Editing a minibinder against an acetyltransferase

A leucine on a loop of the target acetyltransferase stands out at this site: flanked by polar neighbours, it lies where the first and second helices of a 75-residue minibinder meet the surface. Nearby are aromatic side chains on the target's strands.

Target sequence: MFMECNICPSKHVSLIRELYINLRSIDALEVKYINRKNSNYSENDFVNDILGEDYQSRIVIDNDKPLCVYGVSNTSLNGMHCIYFLGSKDFERSLTLQKQFIKISRNIIREWLKTREVLFNYIHKENHRTIRWLKSLGAVIHYDINDGDMVLFTLRKGDANV

Starting binder: KDYKEFLKKKFGNPYGGGFEYSDVMKPLLKELLSKESEEELKELKEFVEEEIPDSPRYEEAIEFLDALIEKARKR

Computed backbone of the complex, before any changes:
């Protein structure tokens, strides 16, 4: 049974560091790509990104191990708020944990959309599992609004299946 | 619209600063801003000039907005 809680900097820095070194391969690739201009991008930079005031972030913990972090931006772009999900290899290896998260994720998206009209981000076009999950929630993948292999998705309140 | 705060965070930081401020977001930002009026784009440029004149990305931001302003003028 995993626990989900708001990120607390005094408690969770070491877990966020552990998550970074144990990211599932596709998430590690996405993080590397979006930070590619910073050749010295580090574990500390990742921690600072997750703890940044721009996001309302939560961490999922199982048996004292970080399974994933996820969040929604406070800052909007044309009424759209950025969401993210970054999972560990432990999460990737467990169908049970994935099924539990998928069930909770519908409630998370519903809550985020209560006060927000559109959720968005870029996602690697080969991240098929996450794309399938996003589509099940009612998201649209905009392959034509891209930066190379990274493509835009949007999830509108009116289109959400939550 | 909240473009001012977004532009300040994106171009006021040499590497972005989180997921939405990275260069992967330029195509979306360009798509959204291409629909704005010349007057509104000039207001954004003035904001950038006032708020982040010392940014290492200042000239990049001004060039980005100038290109959009020119396209708006031709519409």
């Amino acid at each position: 049974m995993f626990m989900e809680c708001n990120i607390c900097p005094s408690k969770h820095v070491s877990l966020i560091r552990e998550l970074y070194i144990n990211l599932r391969s596709i998430d590690a690739l996405e993080v590397k790509y979006i930070n590619r201009k910073n050749s010295n991008y580090s574990e500390n930079d990742f921690v600072n990104d997750i703890l940044g005031e721009d996001y309302q972030s939560r961490i999922v913990i199982d048996n004292d191990k970080p399974l994933c972090v996820y969040g929604v931006s406070n800052t909007s772009l044309n009424g759209m708020h950025c969401i993210y999900f970054l999972g560990s290899k432990d999460f990737e290896r467990s169908l049970t944990l994935q099924k539990q998260f998928i069930k909770i994720s519908r409630n998370i998206i519903r809550e985020w959309l209560k006060t927000r009209e559109v959720l968005f981000n870029y996602i690697h076009k080969e991240n098929h599992r996450t794309i399938r999950w996003l589509k099940s929630l009612g998201a649209v993948i905009h392959y034509d609004i891209n930066d190379g292999d990274m493509v835009l998705f949007t999830l509108r309140k009116g289109d959400a299946n939550v | 619209k909240d473009y001012k705060e977004f532009l300040k965070k994106k171009f006021g930081n040499p590497y972005g600063g989180g997921f939405e401020y990275s260069d992967v977001m330029k195509p979306l930002l360009k798509e959204l801003l291409s629909k704005e009026s010349e007057e509104e784009l000039k207001e954004l440029k003035e904001f950038v000039e006032e708020e982040i004149p010392d940014s290492p990305r200042y000239e990049e931001a001004i060039e980005f907005l100038d290109a959009l302003i020119e396209k708006a003028r031709k519409r």

Every structure here, and every gain, loss or lack of change, is estimated by computation rather than measured. Each step edits the working design, the best so far, and is compared with it. Edited positions always belong to the binder.

1. What comes of D to I at position 2 with L to I at position 32? Predicted affinity decreases sharply. Binder D2 had hydrogen-bonded to target S76, and L32, in helix 2, had rested on target L77, N78 and M80. The variant has no reliable pose. Isoleucine cannot make that side-chain hydrogen bond and branches differently from leucine, so either edit could be responsible.

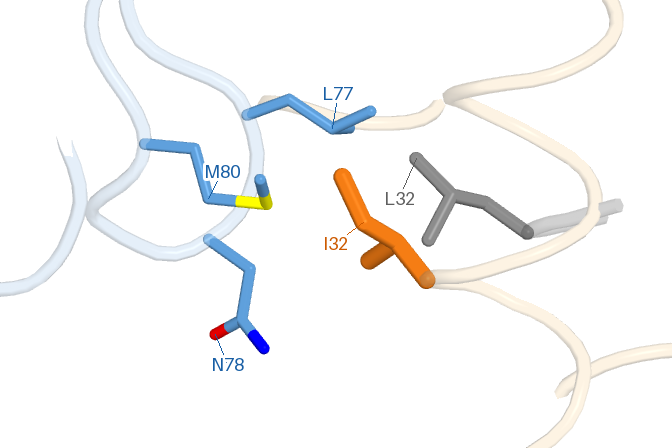
L to I at position 32 beside target L77, N78 and M80, with the old side chain gray, the new one orange and target residues blue. Throughout, dashed lines are the polar contacts of just the one model drawn; the text counts only contacts that most of the models share.

2. How does K to T at position 9 fare? It is predicted to weaken binding. Binder K9, in helix 1, forms a salt bridge with target D54, whereas threonine makes no lasting contact. It is probably too short, and it lacks the complementary charge.

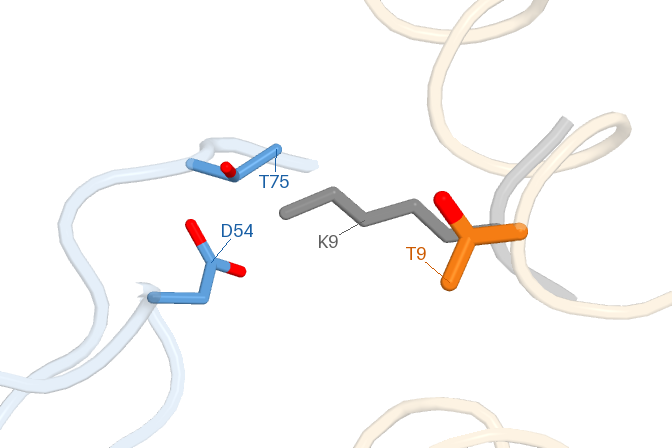
K to T at position 9, with target D54 and T75.

3. What about E to L at position 20 with V to S at position 24? Predicted affinity increases. In the binder's loop, L20 still touches target C82 and hydrogen-bonds to target Y55 through its backbone. In helix 2, V24 had touched target I34, Y122, D147 and M150; S24 touches only D147 but hydrogen-bonds to it. Removing a charge beside C82 and offering the aspartate a hydroxyl may both help, though their shares are unknown. Both edits enter the working design.

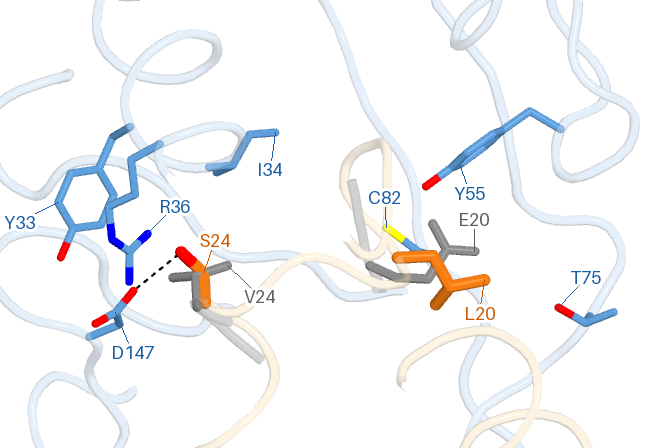
E to L at position 20 and V to S at position 24, with target residues including Y55, C82 and D147.

4. What follows from F to I at position 19 and P to L at position 27? The predicted effect is negative. The binder's loop residue F19 lies against target I34, Y84, L86 and N121, while I19 reaches only Y55. In helix 2, L27 keeps proline's contact with target D147 but loses N146. The smaller side chain at 19 may fill its hydrophobic patch poorly, but neither edit is tested alone.

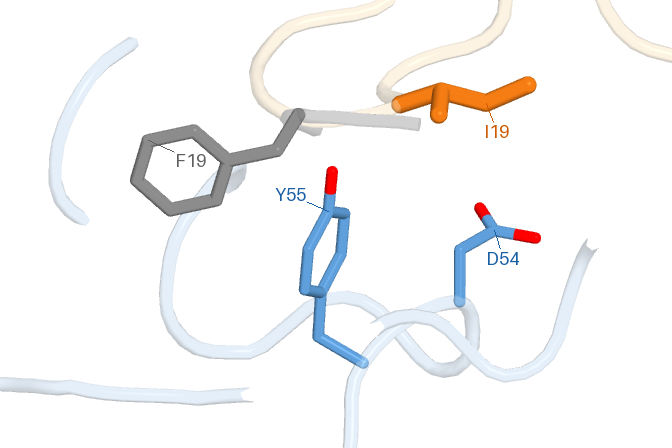
F to I at position 19 near target D54 and Y55, with the old binder laid onto the new pose.

5. How do F to L at position 6 and F to A at position 19 compare? They are predicted to weaken binding greatly. In helix 1, L6 touches target L77 as phenylalanine did. A19, however, only grazes target I34 and Y55, and binder L20 loses its hold on Y55 and C82. The contacts point to the missing ring at 19, without clearing the other edit.

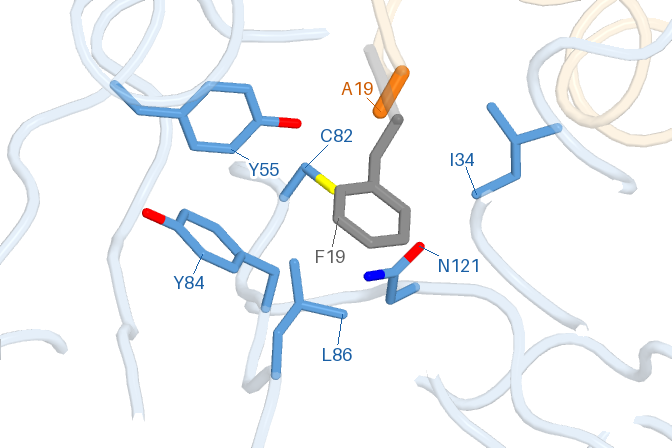
F to A at position 19, with target residues including I34, Y55, Y84 and L86.

6. What happens with L to S at position 20 and L to M at position 29? Predicted affinity drops steeply. S20 hydrogen-bonds to target D54 and Y55 but leaves C82. In helix 2, M29 settles against target L77, which leucine only brushed. The added contacts do not explain the loss; perhaps they fail to make up for the nonpolar cover over C82.

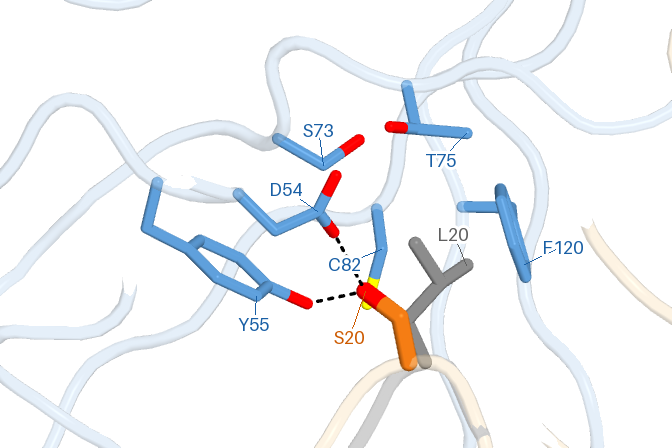
L to S at position 20, with target residues including D54, Y55 and C82.

7. Where do Y to R at position 3 and E to R at position 31 lead? The predicted effect is strongly negative. Binder Y3, in helix 1, lies on target L77 and N78 and hydrogen-bonds to N78; R3 keeps none of this. R31, in helix 2, gains contact with target I145, which glutamate scarcely reached. Losing the ring on the target's loop is a plausible cause, though both edits also add positive charge.

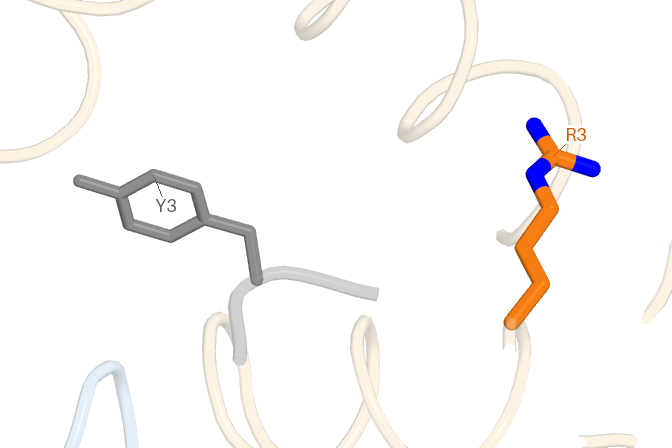
Y to R at position 3, with the old binder laid onto the new pose and no target residue close enough to draw.

8. What do Y to E at position 15 and F to L at position 19 do? Together they are predicted to weaken binding. The binder's loop residue Y15 leans on target K37 and N38, while E15 finds no stable partner, even with that lysine nearby. L19 keeps target I34 and Y84 and adds Y55, but loses L86 and N121. Either ring may be missed.

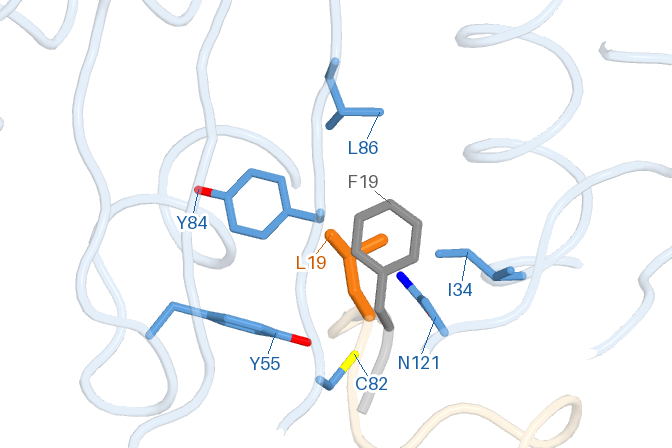
F to L at position 19, with target residues including I34, Y55, Y84 and L86.

9. What is the effect of L to M at position 28? Predicted affinity decreases. Binder L28, in helix 2, nestles among target L77, M80, F120, Y122 and L152, with a backbone hydrogen bond to Y122. Methionine retains all of this except L77. Leucine's branched shape seems to suit the pocket better than a flexible, unbranched chain.

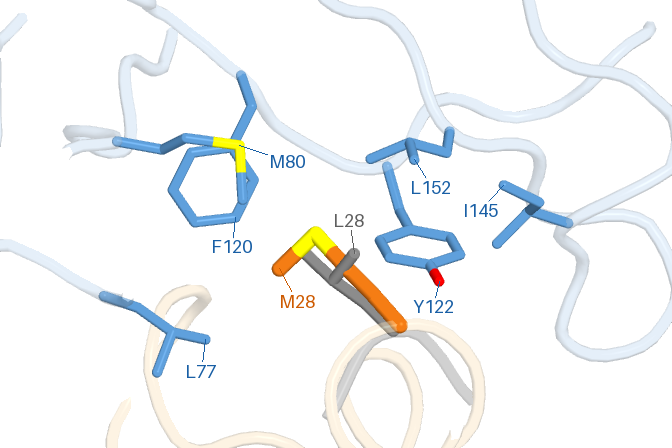
L to M at position 28, with target residues including L77, M80, F120 and Y122.

10. And S to N at position 22? This edit is predicted to strengthen binding. Both residues touch target I34 from the binder's loop, so the direct contact explains little. Nearby, binder F19 gains target F46, D49 and I50, although Y15 loses target K37 and L20 loses its backbone hydrogen bond to Y55. Asparagine may help the loop seat F19 more fully. N22 joins the working design.

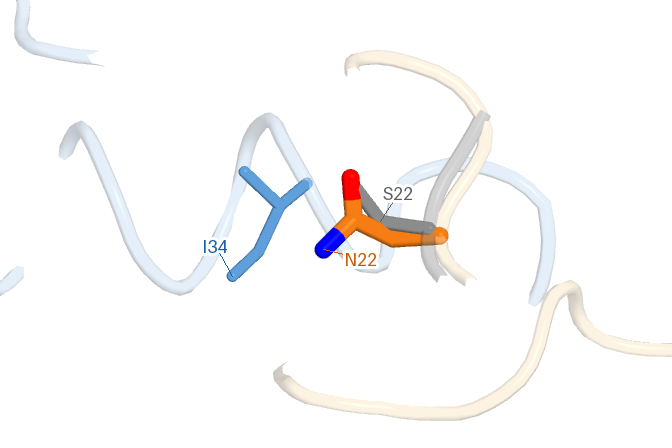
S to N at position 22, with target I34.

11. What results from L to P at position 20 with N to S at position 22? Predicted affinity falls a long way. Binder L20 now covers target D54, Y55, S73 and C82, and N22 touches I34. The variant adopts a different pose, with P20 on target I145 and S22 hydrogen-bonded to D144. Earlier designs held the site with serine at 22, so proline's restricted backbone is the likelier cause.

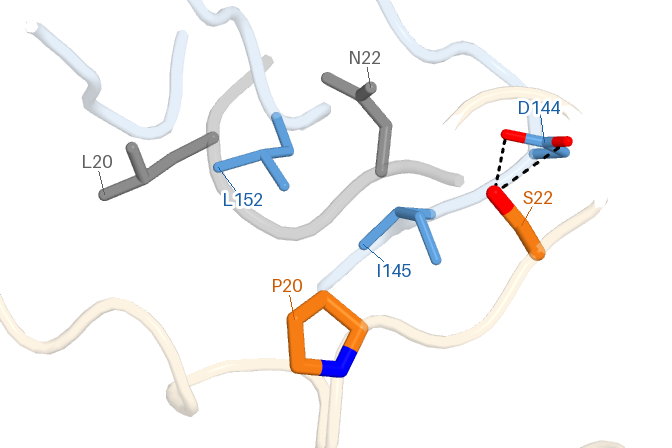
L to P at position 20 and N to S at position 22 near target D144, I145 and L152, with the old binder laid onto the new pose.

12. How does F to H at position 6 turn out? It is predicted to weaken binding severely. Binder F6 rests on target L77, and with histidine no dependable pose emerges. A smaller, more polar ring is presumably a poor partner for leucine, and might also unsettle the binder's own fold.

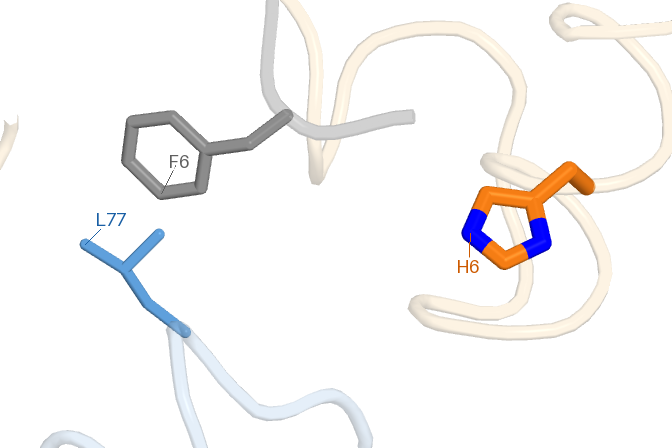
F to H at position 6 beside target L77, with the variant laid onto the earlier design's pose.

13. What of F to L at position 6 with G to A at position 18? The predicted effect is large and negative. Besides F6 on target L77, this changes a loop glycine that just skims target I34, N35 and D49, and the pose becomes uncertain. L6 did reach L77 in step 5, so alanine may crowd or strain the loop. Yet both variants with L6 fare badly, leaving the cause open.

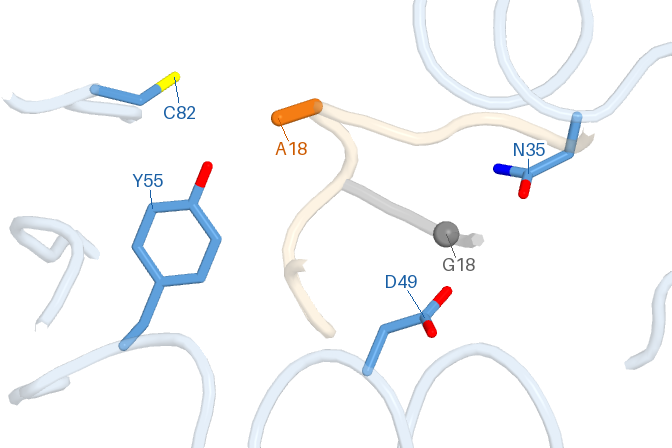
G to A at position 18 near target N35, D49, Y55 and C82, with the variant laid onto the earlier design's pose.

14. What does E to K at position 49 bring? Predicted affinity is essentially unchanged. Neither side chain, in the binder's helix 3, makes a persistent target contact, which probably explains why reversing the charge matters little. The working design keeps E49.

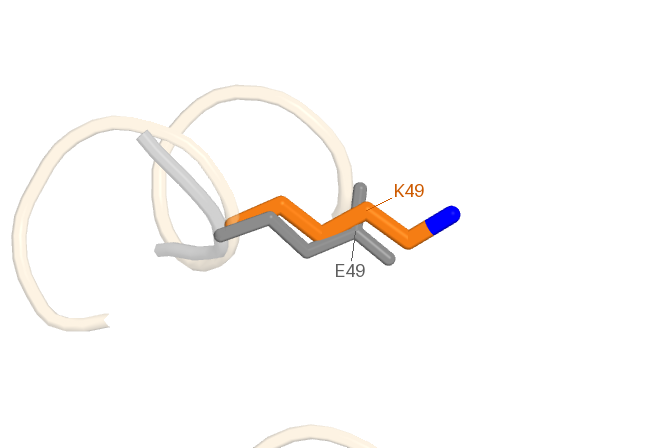
E to K at position 49, with no target residue close enough to draw.

15. How do F to A at position 6 and Y to L at position 15 fare? Predicted affinity decreases greatly. Binder F6 had covered target L77 and Y15 had touched N38; without these rings, the binder cannot be placed with confidence. Step 12 suggests position 6 could be enough to cause this, but the edits are not separated.

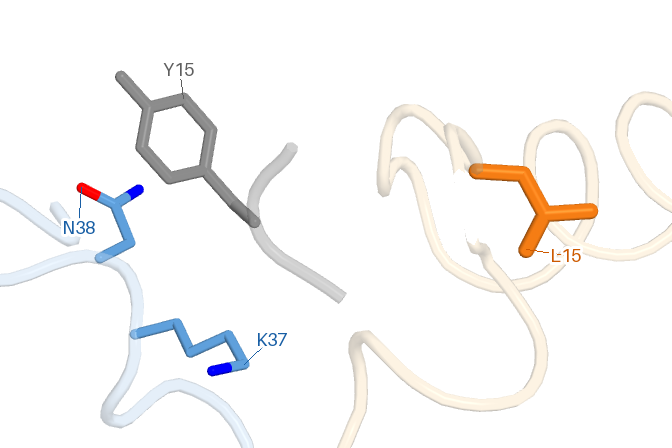
Y to L at position 15 near target K37 and N38, with the variant laid onto the earlier design's pose.

16. What follows from Y to N at position 15 and R to K at position 57? The pair is predicted to weaken binding substantially. N15 gives up tyrosine's contact with target N38, and K57, also in a loop, loses arginine's contact with the like-charged target K37. The pose shifts, and binder F19 loses target I34 and Y84, while binder K9 gains a salt bridge to D54. One or both original residues may help position the loop.

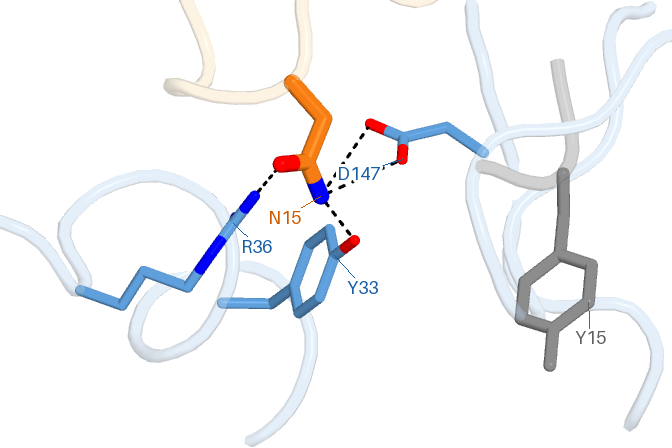
Y to N at position 15 near target Y33, R36 and D147, with the old binder laid onto the new pose.

17. What happens with L to K at position 32 and E to V at position 60? The predicted effect is heavily negative. Binder L32 sits on target L77, N78 and M80, whereas E60, in helix 4, has no regular target partner. No trustworthy pose remains. A charge on this largely nonpolar patch is a likely problem, though valine could also disturb its helix.

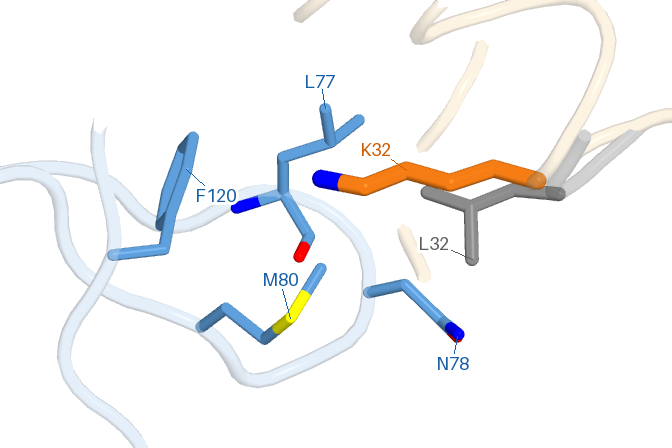
L to K at position 32 near target L77, N78, M80 and F120, with the variant laid onto the earlier design's pose.

18. What comes of L to H at position 20 with L to W at position 28? Predicted affinity decreases sharply. The pose shifts, and H20 leaves the patch around target Y55 and C82 to hydrogen-bond with D147. W28 keeps target M80, F120 and L152 and reaches T154, but loses L77. Binder F19 also loses target F46 and Y55. Tryptophan may be too bulky for the pocket, or histidine ill-suited to its patch.

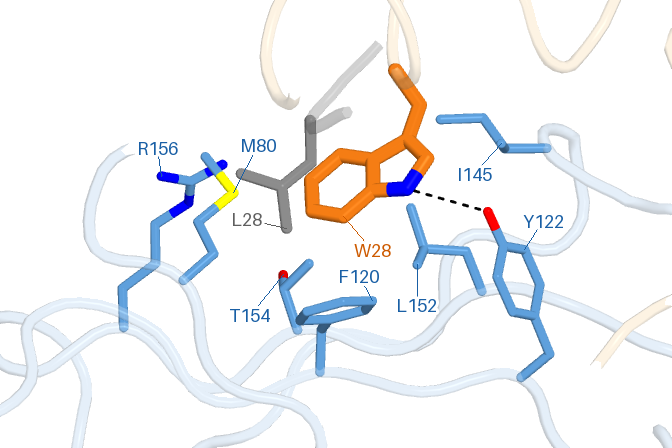
L to W at position 28 among target residues including M80, F120, Y122 and L152, with the old binder laid onto the new pose.

The best design overall is the one from step 10, carrying E to L at position 20, S to N at position 22 and V to S at position 24. Its modelled interface is confident, and it is predicted to bind much more strongly than the start.

Final binder: KDYKEFLKKKFGNPYGGGFLYNDSMKPLLKELLSKESEEELKELKEFVEEEIPDSPRYEEAIEFLDALIEKARKR

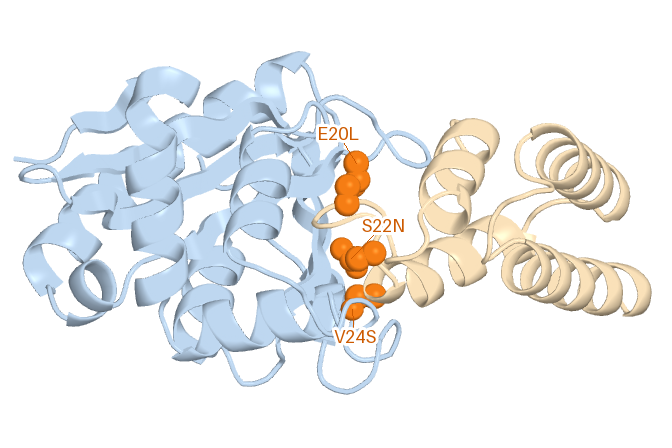
The final complex, with the target pale blue, the binder pale orange and the side chains that differ from the start shown as orange spheres.

What does this target want from a binder? The predictions favor nonpolar cover over two regions. Around target L77, M80 and F120, they favor phenylalanine at binder position 6 and leucine at 28, each supported by a single edit. Paired edits also point to tyrosine at 3 and leucine at 32. Around target I34, Y55, C82 and Y84, they favor a large aromatic ring at 19 and leucine at 20, again on paired evidence.

At the edges, the predictions favor asparagine at 22, serine at 24 facing target D147, lysine at 9 near target D54, and probably tyrosine at 15 and glycine at 18. They argue against shrinking the aromatic residues, putting polar or charged groups on the nonpolar patches, placing proline at 20, or trading nonpolar cover for extra hydrogen bonds.